# Antibody Fv designs against cytosine deaminase from Alistipes

Target sequence: MSVSSPMNSSAQPCRRIASNRLWTPRGIVRDPLVEVAEGGRILSVRSCGEPDRLPATEFYAGLLVPGFPSDCRAVFERLRAASASLSEQLPGLVRSDGVLVVISGLDYDTLRLTAQSRIRRL

Starting Fv, numbered sequentially along each chain: VH: QVQLVQSGAEVKKPGSSVKVSCKASGGSLINHYLSWVRQAPGQGLEYLGWIIISSGETKYNEKFKGRVTITADKSTSTAYMELSSLRSEDTAVYYCARLPDLKYDDEDDVAYWGQGTMVTVSS VL: DVVMTQSPLSLPVTLGQPASISCRSSQSLDAYGFVGAFYWFQQRPGQSPRRLIYKVSNRDSGVPDRFSGSGSGTDFTLKISRVEAEDVGVYYCMQTLEFPDTFGQGTKLEIK

Modelled complex:
Amino acid sequence: MSVSSPMNSSAQPCRRIASNRLWTPRGIVRDPLVEVAEGGRILSVRSCGEPDRLPATEFYAGLLVPGFPSDCRAVFERLRAASASLSEQLPGLVRSDGVLVVISGLDYDTLRLTAQSRIRRL
Amino acid sequence: QVQLVQSGAEVKKPGSSVKVSCKASGGSLINHYLSWVRQAPGQGLEYLGWIIISSGETKYNEKFKGRVTITADKSTSTAYMELSSLRSEDTAVYYCARLPDLKYDDEDDVAYWGQGTMVTVSS
Amino acid sequence: DVVMTQSPLSLPVTLGQPASISCRSSQSLDAYGFVGAFYWFQQRPGQSPRRLIYKVSNRDSGVPDRFSGSGSGTDFTLKISRVEAEDVGVYYCMQTLEFPDTFGQGTKLEIK
């Protein structure tokens, strides 16, 4: 019913990823568990407090951001140098051809970057 | 079994207020966005806002800012939508609904709609 | 707000013939790296709406396989391969990528 037959290759999940937070245009998800298609596109989202009990699940500490610009290091360095608030900046930065990243070393209440913040492309 | 049951039809005068109730049956509904949507006669669907019954958190469509208030009574699992300063254009069927949402759309759970509450605004 | 524009708004169809409904969004619904923030609802006469198609192309439980959804970006289509009498009603597209949720104007399907 929900997924009765194999979807086309661009829509099929290839990774299941858990993290501390997920940015969405409608708000932050705590303890996200996401199914991700090739290219880092999010197919499903839910909260899961016990991701360690699920097989084949990767965990990355931090804030997941789908659709981040592919030149993510350069973009991130500019944001970090400006001590930017990701909640203010991400709506104007993310895009459909972007990549999935995880950003660590930030305060989850303010989403403000510090000198200790890091980015990793997933 | 998940159900959304709304209060009965209302007839109101311009300038007054209306408060529509929506009782949620099923534990999963109180922790998800419960949306309010209206439909004027012969017209399409228009989104008003949402509430999470368990926390009382709300968000409103800016179009209705200052006129719509959404509240909840956690102990009865009931949400309320109040629309003030009523005009004839507010004549509509008001629905509460569990709609798909990007943050929580991780399952094939169906959308659930209440039966609707007709609100008629006339002098 | 994201504007959803349906075409046609009125769709008289002969029983057993195909029908097609188009929905266009004012911005790409593939934004922010998400896929499938697009839905079709069916509202039969006198009833509340029900979800028909979720995440662009997936039929909801109990929806006949004569219904199919497709599309991406800004352009989406609902097709009914052979219209039956029970298909009479109004069909709405909806996006949930950006708050507030927005719906198309509706397409009223009637039997000729």
């Amino acid at each position: 019913m929900s997924v009765s037959s194999p979807m086309n290759s661009s829509a099929q999940p290839c990774r299941r990823i858990a993290s501390n937070r997920l940015w969405t245009p409608r708000g932050i998800v705590r303890d996200p568990l996401v199914e991700v298609a090739e290219g880092g596109r999010i197919l499903s989202v839910r909260s899961c407090g016990e991701p360690d009990r699920l097989p084949a699940t990767e965990f990355y500490a931090g804030l997941l951001v789908p659709g981040f610009p592919s030149d993510c290091r350069a973009v991130f360095e500019r944001l970090r140098a400006a001590s930017a608030s990701l909640s203010e900046q991400l709506p104007g930065l993310v895009r459909s051809d972007g990549v999935l990243v995880v950003i660590s070393g930030l305060d989850y209440d303010t989403l403000r970057l510090t000198a200790q913040s890091r980015i990793r492309r997933l | 079994q998940v159900q959304l049951v709304q209060s009965g039809a209302e007839v109101k005068k311009p300038g007054s207020s209306v408060k529509v109730s929506c009782k949620a049956s099923g534990g999963s509904l109180i922790n998800h966005y419960l949306s309010w949507v209206r439909q004027a006669p012969g017209q399409g669907l228009e989104y008003l806002g949402w509430i999470i019954i368990s926390s009382g958190e709300t968000k409103y469509n800016e179009k209705f800012k200052g006129r719509v208030t959404i509240t909840a009574d956690k102990s009865t699992s009931t949400a309320y939508m109040e629309l003030s300063s009523l005009r004839s254009e507010d004549t509509a069927v008001y629905y509460c609904a569990r709609l798909p949402d990007l943050k929580y759309d991780d399952e094939d759970d169906v959308a659930y709609w209440g039966q609707g509450t007709m609100v008629t605004v006339s002098s | 707000d994201v504007v959803m524009t349906q075409s046609p708004l009125s769709l008289p169809v002969t029983l057993g013939q195909p029908a097609s409904i188009s929905c266009r969004s004012s911005q790409s619904l593939d934004a922010y790296g998400f896929v499938g923030a697009f839905y079709w609802f069916q509202q039969r006469p006198g009833q509340s709406p029900r979800r028909l198609i979720y995440k662009v192309s997936n039929r909801d439980s109990g929806v006949p396989d004569r219904f199919s959804g497709s599309g991406s970006g800004t352009d989406f289509t609902l097709k009914i391969s052979r219209v039956e009498a029970e298909d009479v009603g109004v069909y709405y597209c909806m996006q949930t990528l950006e708050f507030p949720d927005t719906f198309g104007q509706g397409t009223k399907l009637e039997i000729k």

All structures and effects on binding described here were predicted by computation, not measured.

## CDR-H3 and CDR-L3 near target Val45 and Arg26

The first mutant, VH Y104E + VL E98K, came out far ahead of the starting design in the prediction. Before and after, VH position 104 only grazed target Val45, and VL position 98 only grazed target Arg26. Elsewhere, VL Phe34 gained packing against target Leu22, while VL Thr96 lost its side-chain hydrogen bond to Arg26. These small shifts did not explain so large a gain or single out either edit. Both were kept in the baseline, the design on which further edits were made.

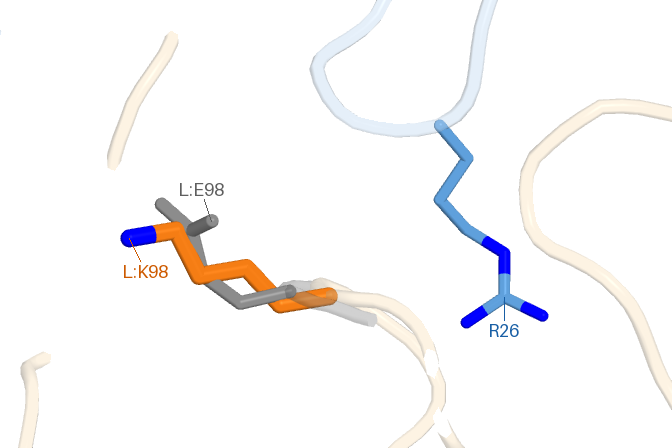
VL E98K beside target Arg26, with the old side chain in gray, the new one in orange and the target in blue. Only one of the repeated predictions is pictured each time, with dashes for its possible hydrogen bonds; some don't hold up in repeat predictions, and the text doesn't count them.

## CDR-L1 and CDR-L2

VL G36D + V56A fell far behind the baseline in the prediction and was dropped. Neither Gly36 nor Val56 had held a steady target contact, yet the mutant could not be placed reliably on the target. Replacing a flexible glycine with a charged residue may have distorted CDR-L1, although the smaller side chain at position 56 could also have mattered.

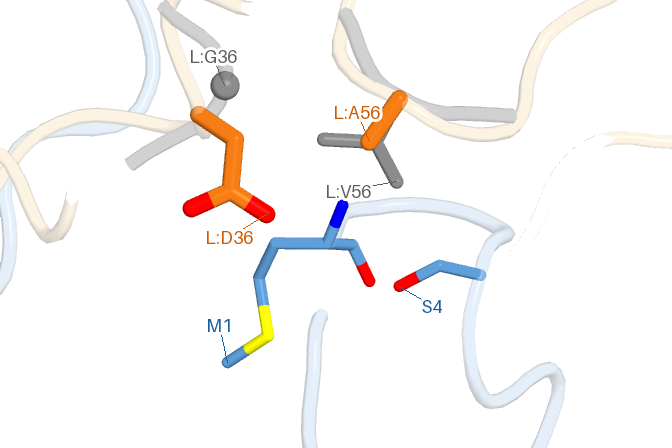
VL G36D + V56A laid onto the baseline's pose, with target Met1 and Ser4.

The prediction put VL Y32W + V35W far behind, leaving the baseline unchanged. VL Tyr32 had rested against target Trp23, Pro25 and Val94. VL Val35 had packed against target Arg41 and Leu43 while hydrogen bonding, backbone to backbone, with Ile42. No dependable complex emerged with the tryptophans. One or both were plausibly too bulky, particularly in place of valine, whose branched shape suits strand pairing.

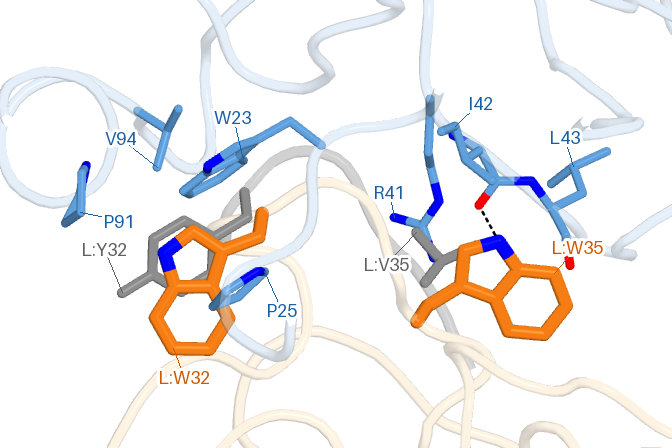
VL Y32W + V35W with target Trp23, Pro25, Arg41, Ile42, Leu43 and Val94.

## CDR-H3 and CDR-L3 at the target's Val45 strand and Arg26 loop

With VH D105T + VL L97Y, the design came out behind in the prediction, and neither edit was kept. VH Asp105 had touched target Ser44 and hydrogen bonded to the Val45 backbone through both its backbone and its side chain. Threonine lay against Val45, Arg46 and Ser47 without those bonds. VL Leu97 had packed against target Pro25, whereas tyrosine merely brushed Pro25 and Arg26. VH gained contacts at target Thr24 and Arg26 but lost one at Val29, and VL lost contacts at Arg41 and Leu43. A looser hold on the strand may have outweighed the gains.

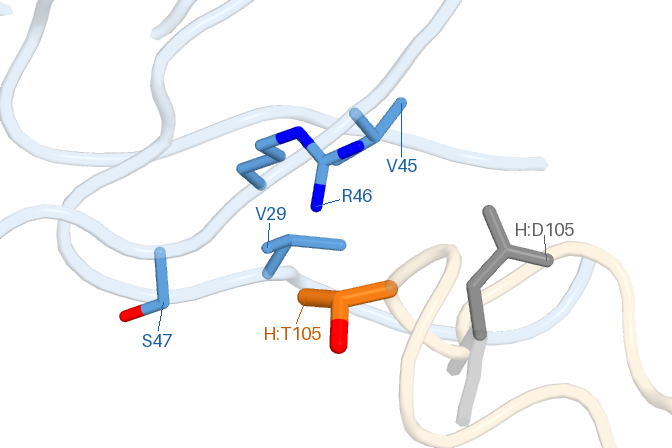
VH D105T with target Val29, Val45, Arg46 and Ser47, the old binder laid onto the new pose.

VH D101E + VL K98E landed far behind in the prediction and was set aside. VH Asp101 had formed a salt bridge with target Arg26, which VL Lys98 scarcely reached. The mutant's position on the target was uncertain. One edit lengthened an acid and the other restored a starting residue, and the contacts did not explain why the pair cost so much.

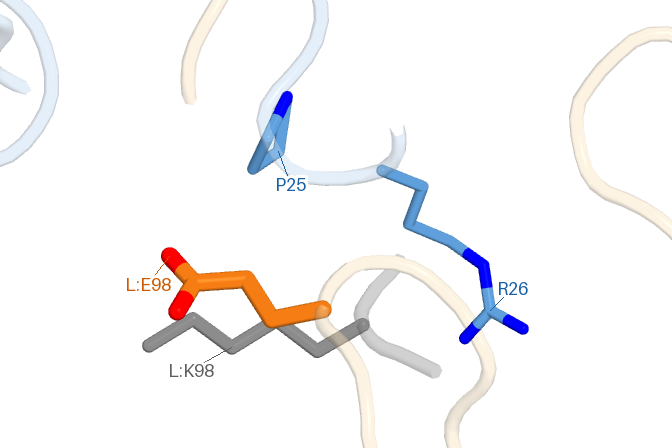
VL K98E beside target Pro25 and Arg26.

For VH K103Y + VL T96A, the predicted result was far behind, so the baseline stood. VH Lys103 had lain along target Arg26, Gly27 and Val29, and the VL Thr96 backbone had hydrogen bonded to Arg26. The mutant found no convincing fit. A rigid ring may have been unable to follow lysine's path, or alanine may have supported CDR-L3 less well than a branched side chain.

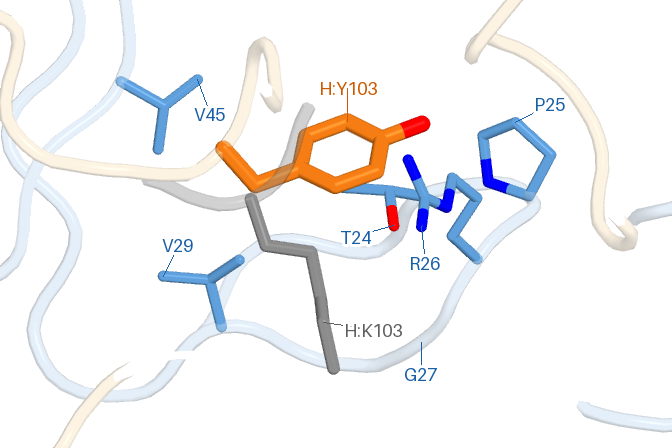
VH K103Y with target Thr24, Pro25, Arg26, Gly27, Val29 and Val45.

## The VL loops around target Pro25 and Ile42

VL G33N + L97D trailed far behind in the prediction and was discarded. VL Gly33 had paired its backbone with that of target Ile42, and VL Leu97 had covered target Pro25. No reliable arrangement was found for the mutant. Asparagine may have crowded the backbone pairing, and aspartate would have put a charge against proline's nonpolar ring.

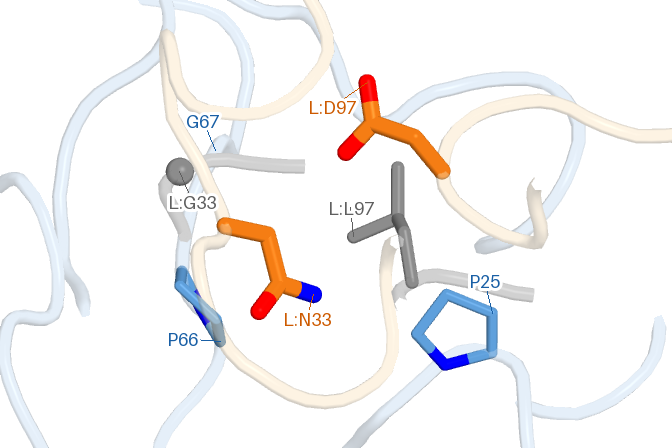
VL G33N + L97D with target Pro25, Pro66 and Gly67.

The mutant VL Y32T + F34Y came out far behind in the prediction and was not retained. VL Tyr32 had covered target Trp23, Pro25 and Val94, while VL Phe34 had nestled among target Leu22, Thr24, Pro25, Ile42 and Pro66. The new contacts were too uncertain to read. Threonine removed a broad aromatic surface and tyrosine added a hydroxyl at a largely nonpolar site, so either could have been responsible.

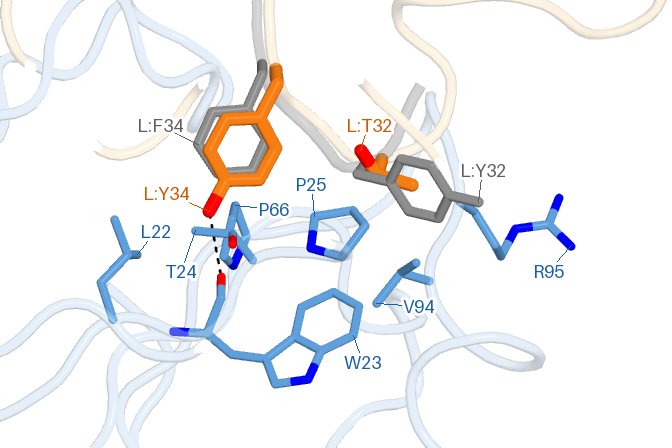
VL Y32T + F34Y with target Leu22, Trp23, Thr24, Pro25, Pro66 and Val94.

VL A37F + K98E moved ahead in the prediction, and both edits entered the baseline. VL Ala37 had made no lasting target contact, but phenylalanine reached target Leu43. VL Glu98 hydrogen bonded through its backbone to target Arg26, which lysine had only skimmed, and VH Leu102 gained packing against target Thr24. Added nonpolar contact and a more suitable charge near arginine may both have helped. K98E had also appeared in a mutant that fell far behind, so its companion edit seemed to matter.

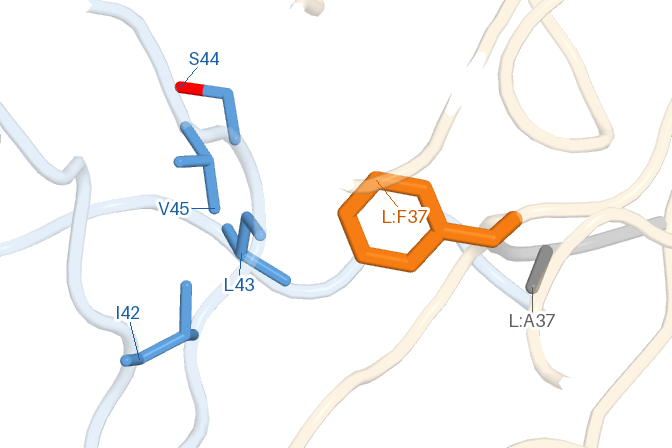
VL A37F with target Ile42, Leu43, Ser44 and Val45.

## CDR-H3 and the VL loops between target Arg26 and Val45

In the prediction, VH E104L + D105V finished far behind, and the baseline was kept. VH Glu104 had been in marginal contact with target Val45, and VH Asp105 had paired backbones with it. With both acids made hydrophobic, the mutant had no trustworthy placement. This stretch may have needed polar side chains to present its backbone to the strand.

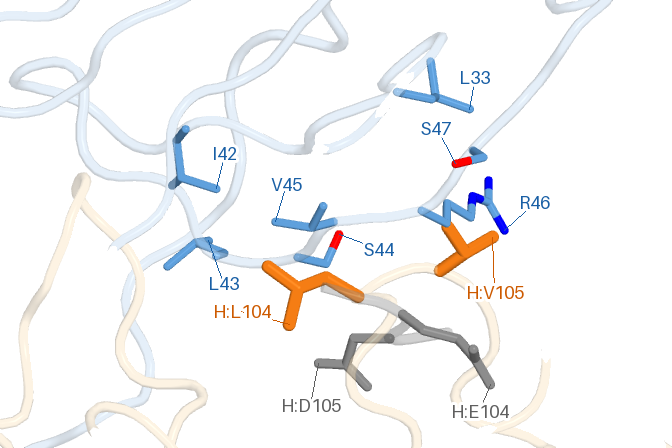
VH E104L + D105V laid onto the baseline's pose, with target Leu33 and Ile42 through Ser47.

VH D101E + VL T96I came out ahead in the prediction and became the baseline. The salt bridge from VH Asp101 to target Arg26 disappeared, and glutamate made no stable target contact. VL Ile96 kept threonine's backbone hydrogen bond to Arg26. VH Leu102 left target Pro25 and VH Lys103 left Arg26; both now packed against target Val45, with which VH Glu104 gained a backbone-to-backbone hydrogen bond. This shift of CDR-H3 toward the strand may have more than repaid the lost bridge. Neither edit was tested alone, and D101E had fared poorly in a different combination.

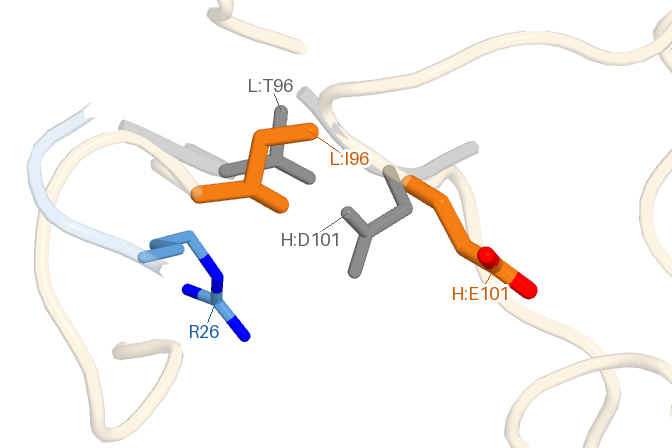
VH D101E + VL T96I beside target Arg26.

The prediction placed VH K103E + VL F37H far behind, and neither edit was carried forward. VH Glu103 preserved lysine's packing against target Val29 and Val45 and added a hydrogen bond to Ser47. VL Phe37 had by then only lightly touched target Ile42 and Leu43, and histidine held no steady contact. Packing was also lost between VH Glu104 and target Arg46, and between VL Phe34 and target Leu22. Another acid in an already acidic CDR-H3, or a more polar ring in CDR-L1, may have unsettled these neighbors.

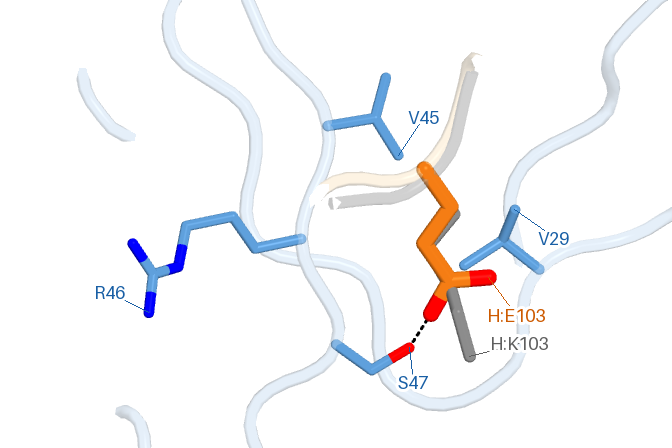
VH K103E with target Val29, Val45, Arg46 and Ser47.

VH K103W + VL G33W ended up far behind in the prediction and was dropped. VH Lys103 had spanned target Val29 and Val45, and VL Gly33 had bonded to the target's Ile42 backbone. The mutant gave no well-defined complex. As with the earlier tyrosine and asparagine at these positions, added bulk was a plausible cause, though neither site was edited alone.

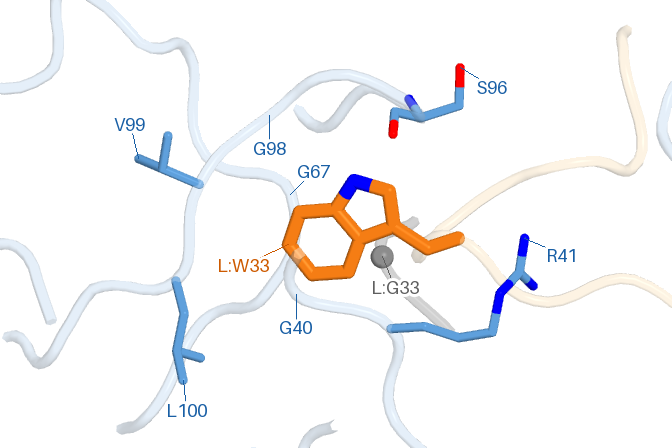
VL G33W with target Gly40, Arg41, Gly67, Ser96, Gly98, Val99 and Leu100.

With VH L102Y + VL D101L, the mutant fell far behind in the prediction, and the baseline remained. VH Leu102 had fitted against target Thr24, Arg26 and Val45, and VL Asp101 had supplied the remaining salt bridge to Arg26. Where the mutant sat was unresolved. Leucine could not balance arginine's charge, and tyrosine may have been too large for the space between loop and strand.

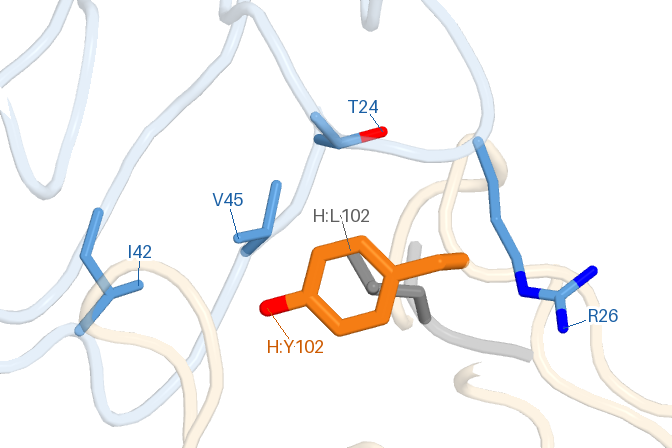
VH L102Y with target Thr24, Arg26, Ile42 and Val45.

## The whole interface

The best design carried VH D101E + Y104E and VL A37F + T96I, with VL position 98 back at its original glutamate. It came out far ahead of the start in the prediction, with a confidently modelled interface.

Final Fv: VH: QVQLVQSGAEVKKPGSSVKVSCKASGGSLINHYLSWVRQAPGQGLEYLGWIIISSGETKYNEKFKGRVTITADKSTSTAYMELSSLRSEDTAVYYCARLPELKEDDEDDVAYWGQGTMVTVSS VL: DVVMTQSPLSLPVTLGQPASISCRSSQSLDAYGFVGFFYWFQQRPGQSPRRLIYKVSNRDSGVPDRFSGSGSGTDFTLKISRVEAEDVGVYYCMQILEFPDTFGQGTKLEIK

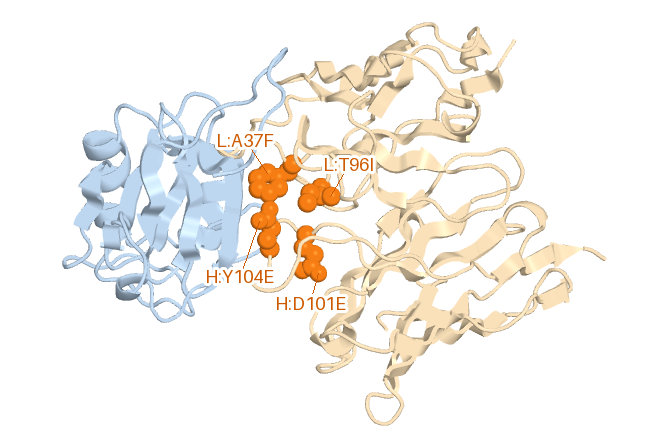
The final complex, with the target in pale blue, the binder in pale orange and the side chains that differ from the start as orange spheres.

The predictions favored a binder that paired backbones with the target strand, through VL Gly33 and Val35 at target Ile42 and through VH Glu104 at target Val45. VL Lys55 added a hydrogen bond to the target's Leu43 backbone. The nonpolar surface around target Pro25 suited aromatic VL Tyr32 and Phe34 and aliphatic VL Leu97. Target Arg26 was held by an acid at VL 101, the ring of VL Phe99 and the backbone of a branched residue at VL 96. In CDR-H3, the favored pattern was aliphatic Leu102 and flexible Lys103 against target Val45, followed by acids at target Arg46: Glu104 formed a salt bridge and Asp105 bonded through its backbone.

Because edits came in pairs, the cautions were inferences. The predictions disfavored mutants with larger residues at VL 33, 35 or 36, replacements for the aromatics at VL 32 and 34, or rings at VH 102 or 103. They also went against those that reversed the charge at VH 103, made VH 104 and 105 hydrophobic, or gave up VL Leu97 or VL Asp101.